Biochemist: The target is holo-[acyl-carrier-protein] synthase from Pseudomonadota, the enzyme that attaches a phosphopantetheine arm to acyl carrier protein.

Target sequence: MIFGIGTDICDIRRLRATYARRGERFAEKVLGPQELEVFRYRLAKVEARGLSYLATRFSAKEAFSKAIGTGMRTPMSWRACQILNARSGKPEIRLHGPLAAWFEAQGLRAHVSVTDETDYAASFVVVETQET

Starting minibinder: SLKGREKHVDKVINKFEKEARSIKDPGLRKLFLKMLKKLRAAFKELAKGPTMAQVKVMAMYALQEFMDLMKKFNQ

Predicted structure:
């Protein structure tokens, strides 16, 4: 059964401007520890790739917050929701802390798709009950 | 049937792909077409689990929300 669905589009140009003003503190508010490692690696190689990574995760967490119906409010938080690539390269949602406990108690499963172009990142999240 | 559910997914996605191709901003058009391609694959995967009614409802709500976002950015 479908519990909820969320979408989001992030303008990377606006995100770049925010990053220029606030620096790494902005990324640290949005990204969890494993995401920060990937972000820093990509940013150091090509700034645009680092900023696209940040934008896709920002967008995916907004989409997830809509899919669970809470918005960016407790139990949802930026760092408690990480979008990490599996070995296949497919992005997957990994939840932590009270958010993870809440999500598991609800018997929920999440699916995420992210994509980006030069100026935009887009995300789509489906949350379903684990019942077949 | 699974083929029936997948055909319905294709029908819904094809409709939104046609609308996305009319977007004037080439960057946004490309973004939406790429996302619809990913959604087609994702919905076919979900069709293996949920009933046809659930797949149809899910696809329509998700795509309507995505189309509303397109309208906000197409100005």
């Amino acid at each position: 059964m479908i519990f909820g669905i969320g979408t989001d589009i992030c303008d990377i140009r606006r995100l770049r401007a925010t990053y220029a003003r606030r620096g790494e503190r902005f990324a640290e508010k949005v990204l969890g520890p494993q995401e920060l490692e990937v972000f820093r690696y990509r940013l150091a190689k090509v700034e645009a790739r680092g900023l696209s990574y940040l934008a896709t995760r920002f967008s995916a967490k907004e989409a997830f917050s809509k899919a669970i119906g809470t918005g960016m409010r407790t139990p949802m938080s930026w760092r408690a929701c990480q979008i990490l690539n599996a070995r296949s390269g497919k992005p997957e949602i990994r939840l932590h802390g009270p958010l993870a406990a809440w999500f598991e108690a609800q018997g929920l499963r999440a699916h995420v798709s992210v994509t980006d172009e030069t100026d935009y990142a887009a995300s789509f999240v489906v949350v379903e009950t684990q019942e077949t | 049937s699974l083929k029936g559910r997948e055909k319905h997914v294709d029908k819904v996605i094809n409709k939104f792909e046609k609308e996305a191709r009319s977007i004037k901003d080439p960057g946004l058009r490309k973004l939406f077409l790429k996302m619809l391609k990913k959604l087609r694959a994702a919905f076919k995967e979900l069709a293996k689990g949920p009933t046809m009614a659930q797949v149809k409802v899910m696809a329509m709500y998700a795509l309507q929300e995505f189309m509303d976002l397109m309208k906000k950015f197409n100005q």

Where does the binder sit?

Structural biologist: Its second and third helices lie against a surface made mostly of β-strands, from the target's N-terminus and from near its C-terminus. All the structures and binding changes here are computed predictions, not measurements. Each step makes one substitution in the template, meaning the best design so far.

Biochemist: The first step is L31Y, in helix 2, where leucine rests against the target's T115, D116, E117, Y120, A121 and A122. Is binding tighter or looser?

Structural biologist: Looser, the prediction says, so leucine stays. The variant can't be placed reliably on the target, and I can only suggest that tyrosine is too bulky for this spot.

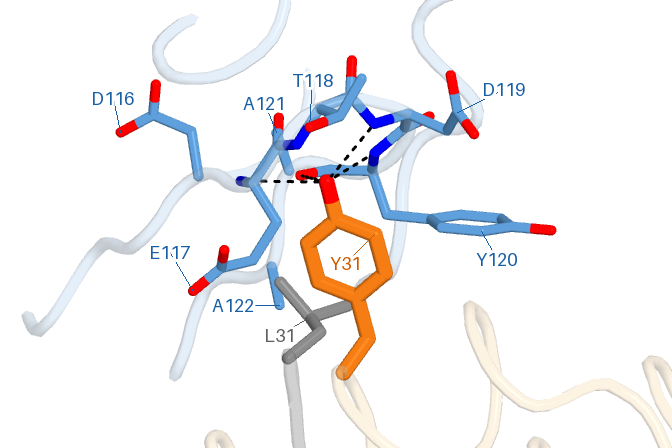
L31Y beside target D116, E117, Y120 and A122, with the old side chain gray, the new one orange and target residues blue. Only one of the repeated predictions is pictured each time, with dashes for its possible hydrogen bonds; the text goes by what most predictions agree on, which may be fewer bonds.

Biochemist: Next door, the binder's K30 touches target E117. Does K30G favour or disfavour binding?

Structural biologist: It disfavours predicted binding, and no dependable bound arrangement emerges. Glycine removes a positive charge beside an acid and tends to destabilise helices, and either could matter.

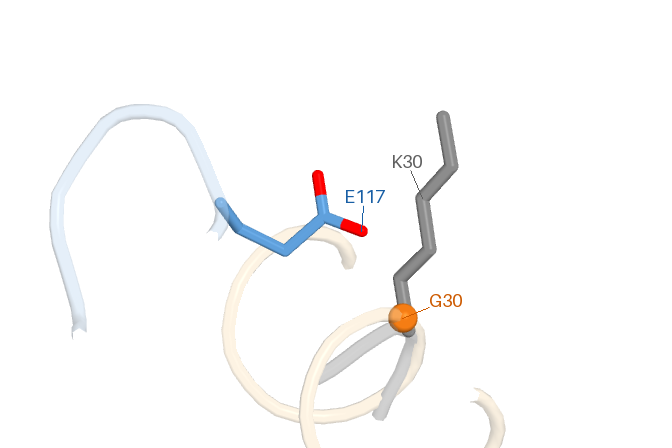
K30G beside target E117.

Biochemist: Further along helix 2, A42 has no consistent contact with the target. Is A42E worth pursuing?

Structural biologist: Yes, it is predicted to bind better, and it becomes the template. The glutamate forms a salt bridge with target K90, so the gain plausibly comes from reaching a partner that alanine cannot.

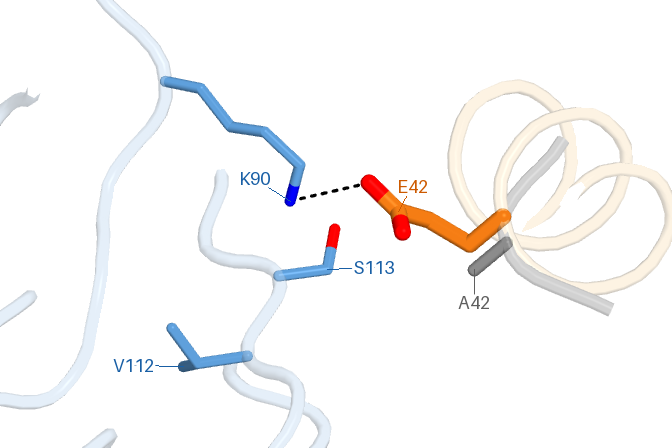
A42E with target K90, V112 and S113.

Biochemist: K38, on the same helix, lies against target V114 and T115. Does K38A bind more tightly or more loosely than the template?

Structural biologist: More loosely, as modelled. Alanine only grazes target S113, and although binder Y61 picks up target I5, that apparently doesn't replace the lysine's long reach across the strand.

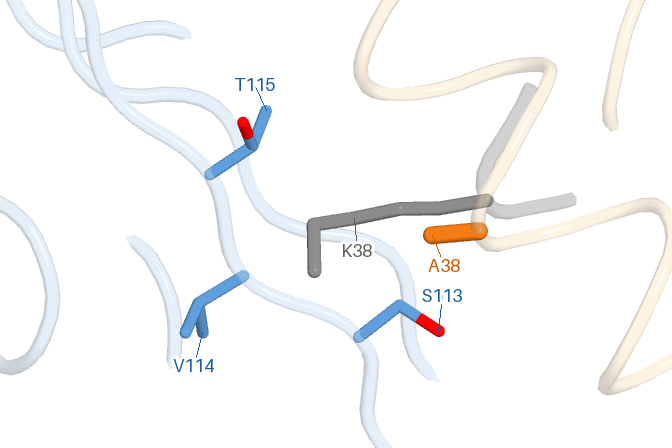
K38A with target S113, V114 and T115.

Biochemist: And K38E, reversing the charge against those same residues? Does that favour binding?

Structural biologist: It strongly disfavours it in the prediction, so K38 stays. There is no trustworthy placement to inspect. Since glutamate fares worse than alanine, I suspect a negative charge is unwelcome near the target's acidic D116 and E117.

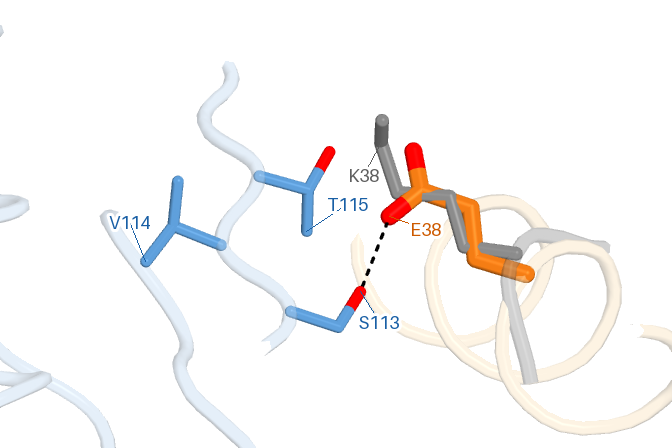
K38E with target S113, V114 and T115.

Biochemist: L39 in helix 2 leans on target F124. Is L39M worth taking forward?

Structural biologist: Yes, computed binding improves, and it joins A42E in the template. Methionine still meets F124, while binder K38 gains target S113 and binder E42 gains target H111 and F124. E42 gives up its bridge to K90, and binder L46 leaves H111. A flexible, unbranched side chain may let the helix settle differently on the sheet.

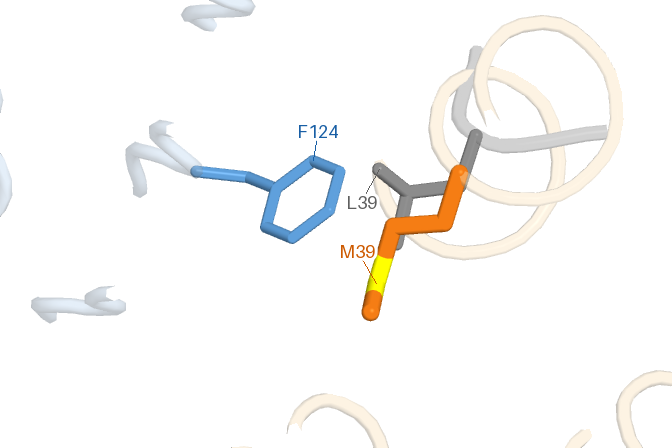
L39M beside target F124.

Biochemist: In helix 3, Q54 touches target M1 and I2 and hydrogen-bonds to the backbone of I2. Is Q54F tighter or looser?

Structural biologist: It is expected to be looser. Phenylalanine touches both residues, but the hydrogen bond goes, and binder T51 loses M1. Hydrophobic contact seems a poor exchange for a polar partner to that backbone.

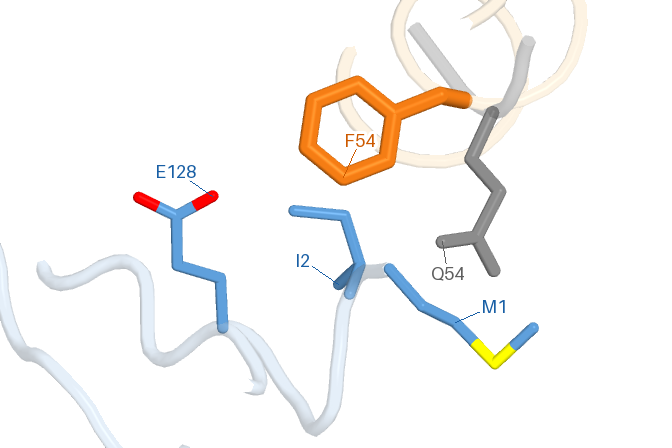
Q54F with target M1, I2 and E128.

Biochemist: Back to binder L31, lying across target T115 to E117 and Y120 to A122. Does L31T favour or disfavour binding?

Structural biologist: Neither, by the prediction, and the template keeps leucine. Threonine retains only Y120, so the contacts don't explain why it holds up. Evidently a small, neutral side chain can be tolerated here.

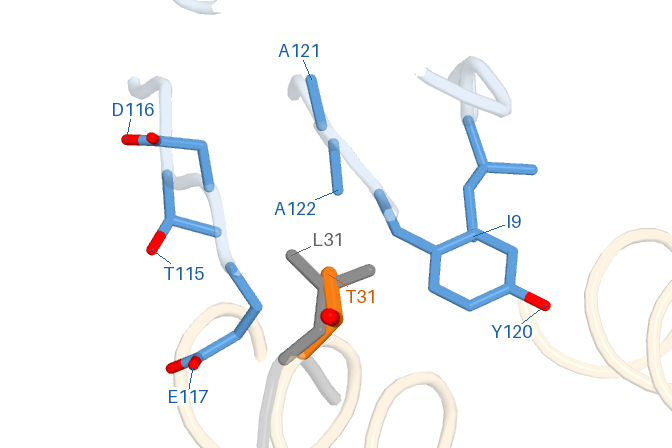
L31T with target I9, T115, E117, Y120 and A122.

Biochemist: Is L31K, against that same patch, worth pursuing?

Structural biologist: No, it is predicted to bind far worse, with no reliable fit to the target. Nearby E117 might look inviting for a lysine, but the likely cost is burying a charge where the leucine sat.

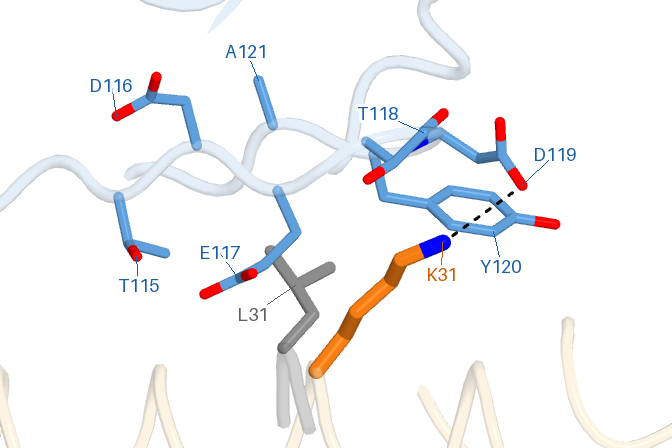
L31K with target T115, D116, E117 and Y120.

Biochemist: The next step is M39Y, replacing the methionine on target F124. Does it tighten or loosen binding?

Structural biologist: It loosens modelled binding. Tyrosine keeps F124, and binder K38 gains a hydrogen bond to the backbone of target V114, but binder M35 loses target V114, A122 and S123. The rigid ring may disturb its neighbour's fit.

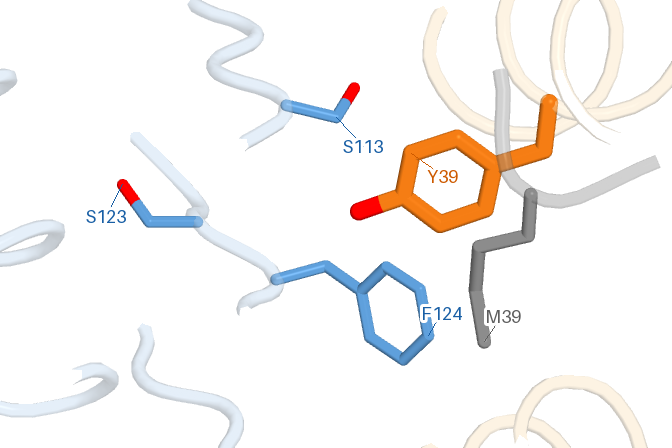
M39Y with target S113, S123 and F124.

Biochemist: What about Q54M, at the glutamine that meets target M1 and bonds to the I2 backbone? Favourable or unfavourable?

Structural biologist: Unfavourable for predicted binding, so Q54 stays. Methionine finds no lasting contact. Binder M58 gains target V126, but binder E42 and T51 lose target H111 and M1 respectively. Both replacements at 54 lack the hydrogen bond, which suggests that glutamine's amide is what counts.

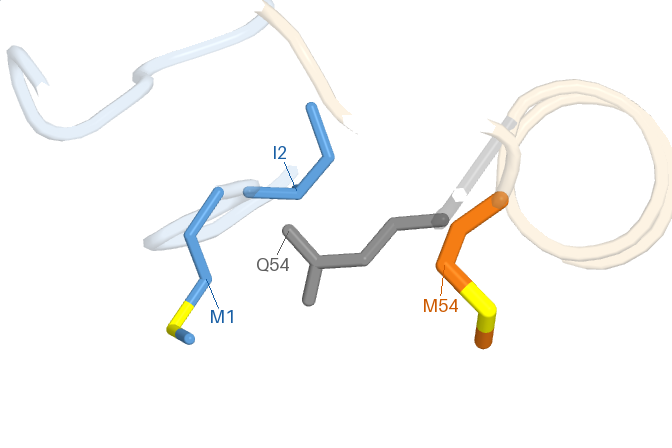
Q54M with target M1 and I2.

Biochemist: L31I swaps the leucine on target T115 to E117 and Y120 to A122 for its isomer. Is that worth pursuing?

Structural biologist: Yes, it is predicted to bind far better and becomes the template. Isoleucine keeps that patch except for A121 and reaches target I9. Binder K38, L46 and V57 gain target F124, H111 and I2 respectively, while binder M35 loses target V114, T115 and S123. Branching close to the backbone may suit this site: threonine shares that shape but has less hydrophobic surface, whereas tyrosine and lysine are longer and have polar ends.

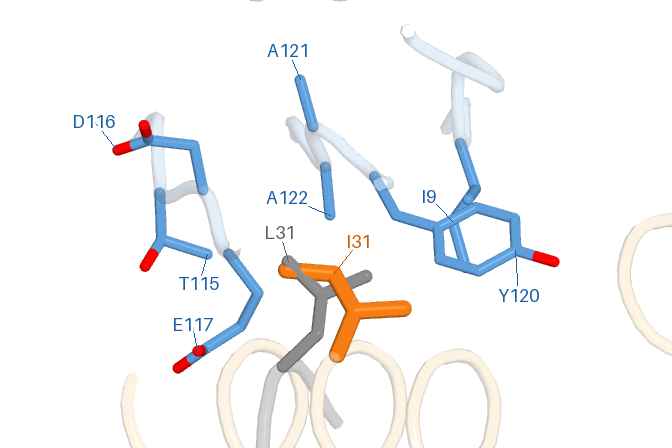
L31I with target I9, T115, E117, Y120 and A122.

Biochemist: M39L now puts leucine back in place of the methionine on target F124. Tighter or looser than this template?

Structural biologist: Far looser, as computed. Leucine still touches F124, and the only contact lost is binder V57 with target I2, which hardly explains so large a drop. It does agree with the earlier preference for methionine.

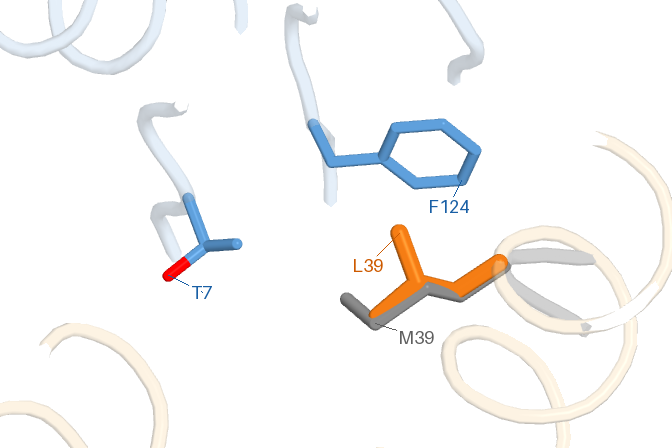
M39L with target T7 and F124.

Biochemist: D25, in a binder loop, hydrogen-bonds to target Y120. Does D25E help or hinder binding?

Structural biologist: It does neither in the prediction, so aspartate stays. Glutamate keeps the hydrogen bond, rests against Y120 and adds a salt bridge to target R13. Perhaps the cost of ordering a longer side chain cancels the benefit; extra contacts alone don't guarantee a gain.

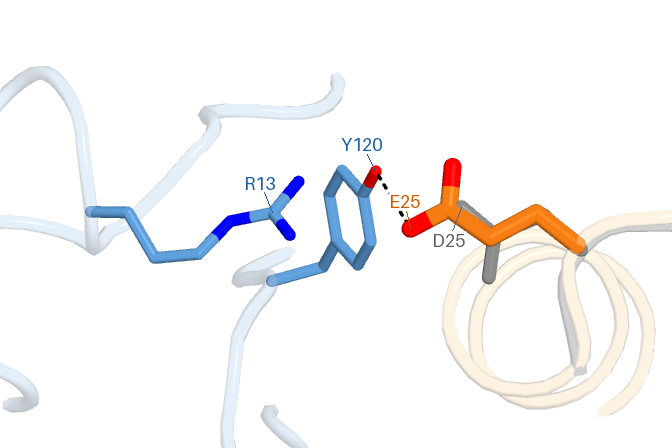
D25E with target R13 and Y120.

Biochemist: E65 in helix 3 lies along target I5, G6 and T7, hydrogen-bonds to both backbone and side chain of T7, and forms a salt bridge with target K66. Is E65S worth keeping?

Structural biologist: No, it is expected to bind worse. Serine preserves the bonds to T7 but loses I5, G6 and the bridge. Binder M35 gains T7, and binder V57 loses target I2. Glutamate's length and charge probably add something beyond hydrogen bonding.

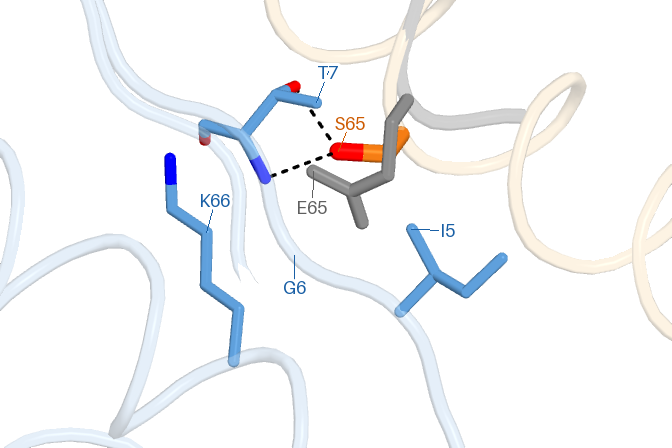
E65S with target I5, G6, T7 and K66.

Biochemist: M39F puts a phenyl ring where methionine meets target F124. Does it bind more tightly or more loosely?

Structural biologist: Much more loosely, in the prediction. The ring touches target I5 as well as F124, and binder L28 gains target I9. But helix 3 suffers: V57 loses target I2, E65 its bridge to target K66, and K72 its hydrogen bond to the I9 backbone. With leucine and both aromatics trailing, methionine's slender flexibility seems to be what fits.

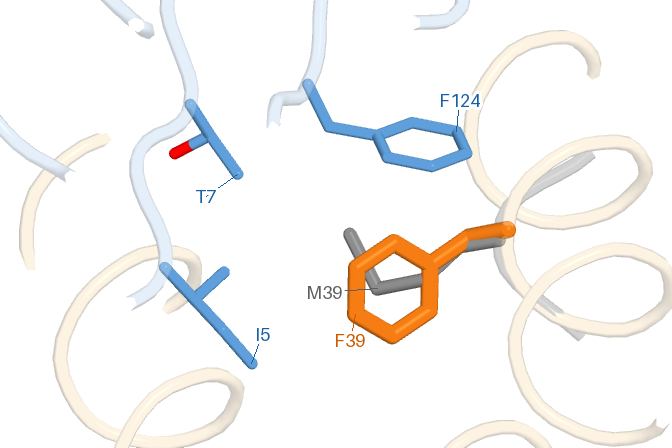
M39F with target I5, T7 and F124.

Biochemist: M35 in helix 2 now touches just target A122. Does M35R favour or disfavour binding?

Structural biologist: It heavily disfavours computed binding, and the binder's position becomes uncertain. My inference is that arginine drives a large charged group into a mostly hydrophobic part of the interface.

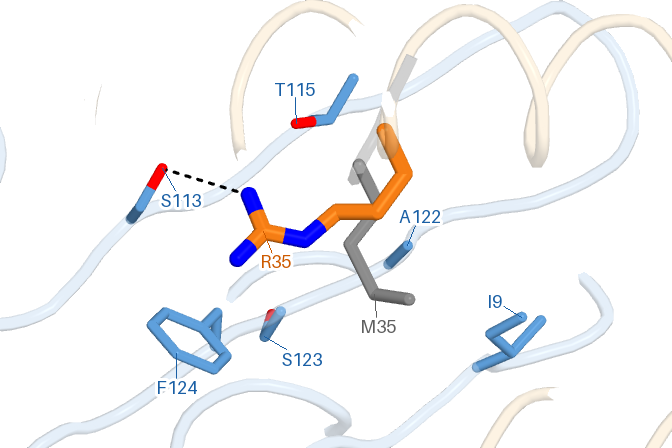
M35R with target I9, T115, A122 and F124.

Biochemist: F32, also in helix 2, sits against target I9. Is F32V worth pursuing?

Structural biologist: No, predicted binding is far worse. Valine makes no stable contact, and binder I31, K38 and L46 lose target I9, F124 and H111 respectively. Binder K34 gains a hydrogen bond to target T115 and binder M35 gains target S123 and F124, without rescuing it. The large ring probably both covers I9 and supports the packing around it.

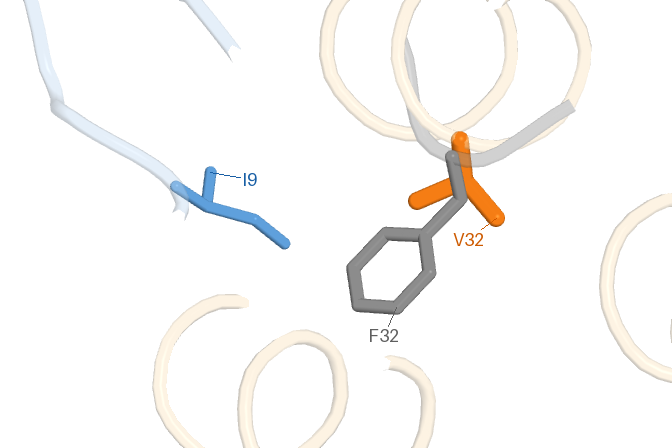
F32V beside target I9.

Biochemist: Which design comes out best overall?

Structural biologist: The one carrying A42E, L39M and L31I. It is predicted to bind far better than the start, with a confidently modelled interface.

Final sequence: SLKGREKHVDKVINKFEKEARSIKDPGLRKIFLKMLKKMRAEFKELAKGPTMAQVKVMAMYALQEFMDLMKKFNQ

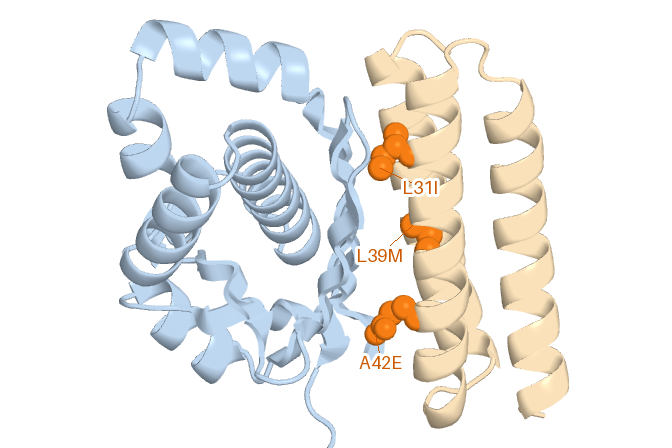
The whole final complex, with the target pale blue, the binder pale orange and side chains that differ from the start as orange spheres.

Biochemist: So what does this target want from a binder?

Structural biologist: The predictions favour a closely fitted hydrophobic face on helix 2: isoleucine at 31 against target I9, Y120 and A122, a large ring at 32 on I9, and methionines at 35 and 39 on target A122 and F124. Around it they favour lysine at 30 beside target E117, lysine at 38 across target T115, and glutamate over alanine at 42, which ends up against F124.

On helix 3, they favour polar side chains that engage the target's N-terminal strand: glutamine at 54 for the I2 backbone, and glutamate at 65 for T7 and for K66 in a nearby target helix.

They argue against a positive charge at 31 or 35, a negative one at 38, aromatic rings at 31 or 39, leucine at 39, hydrophobic replacements at 54, and cutting back the side chains at 30, 32, 38 or 65.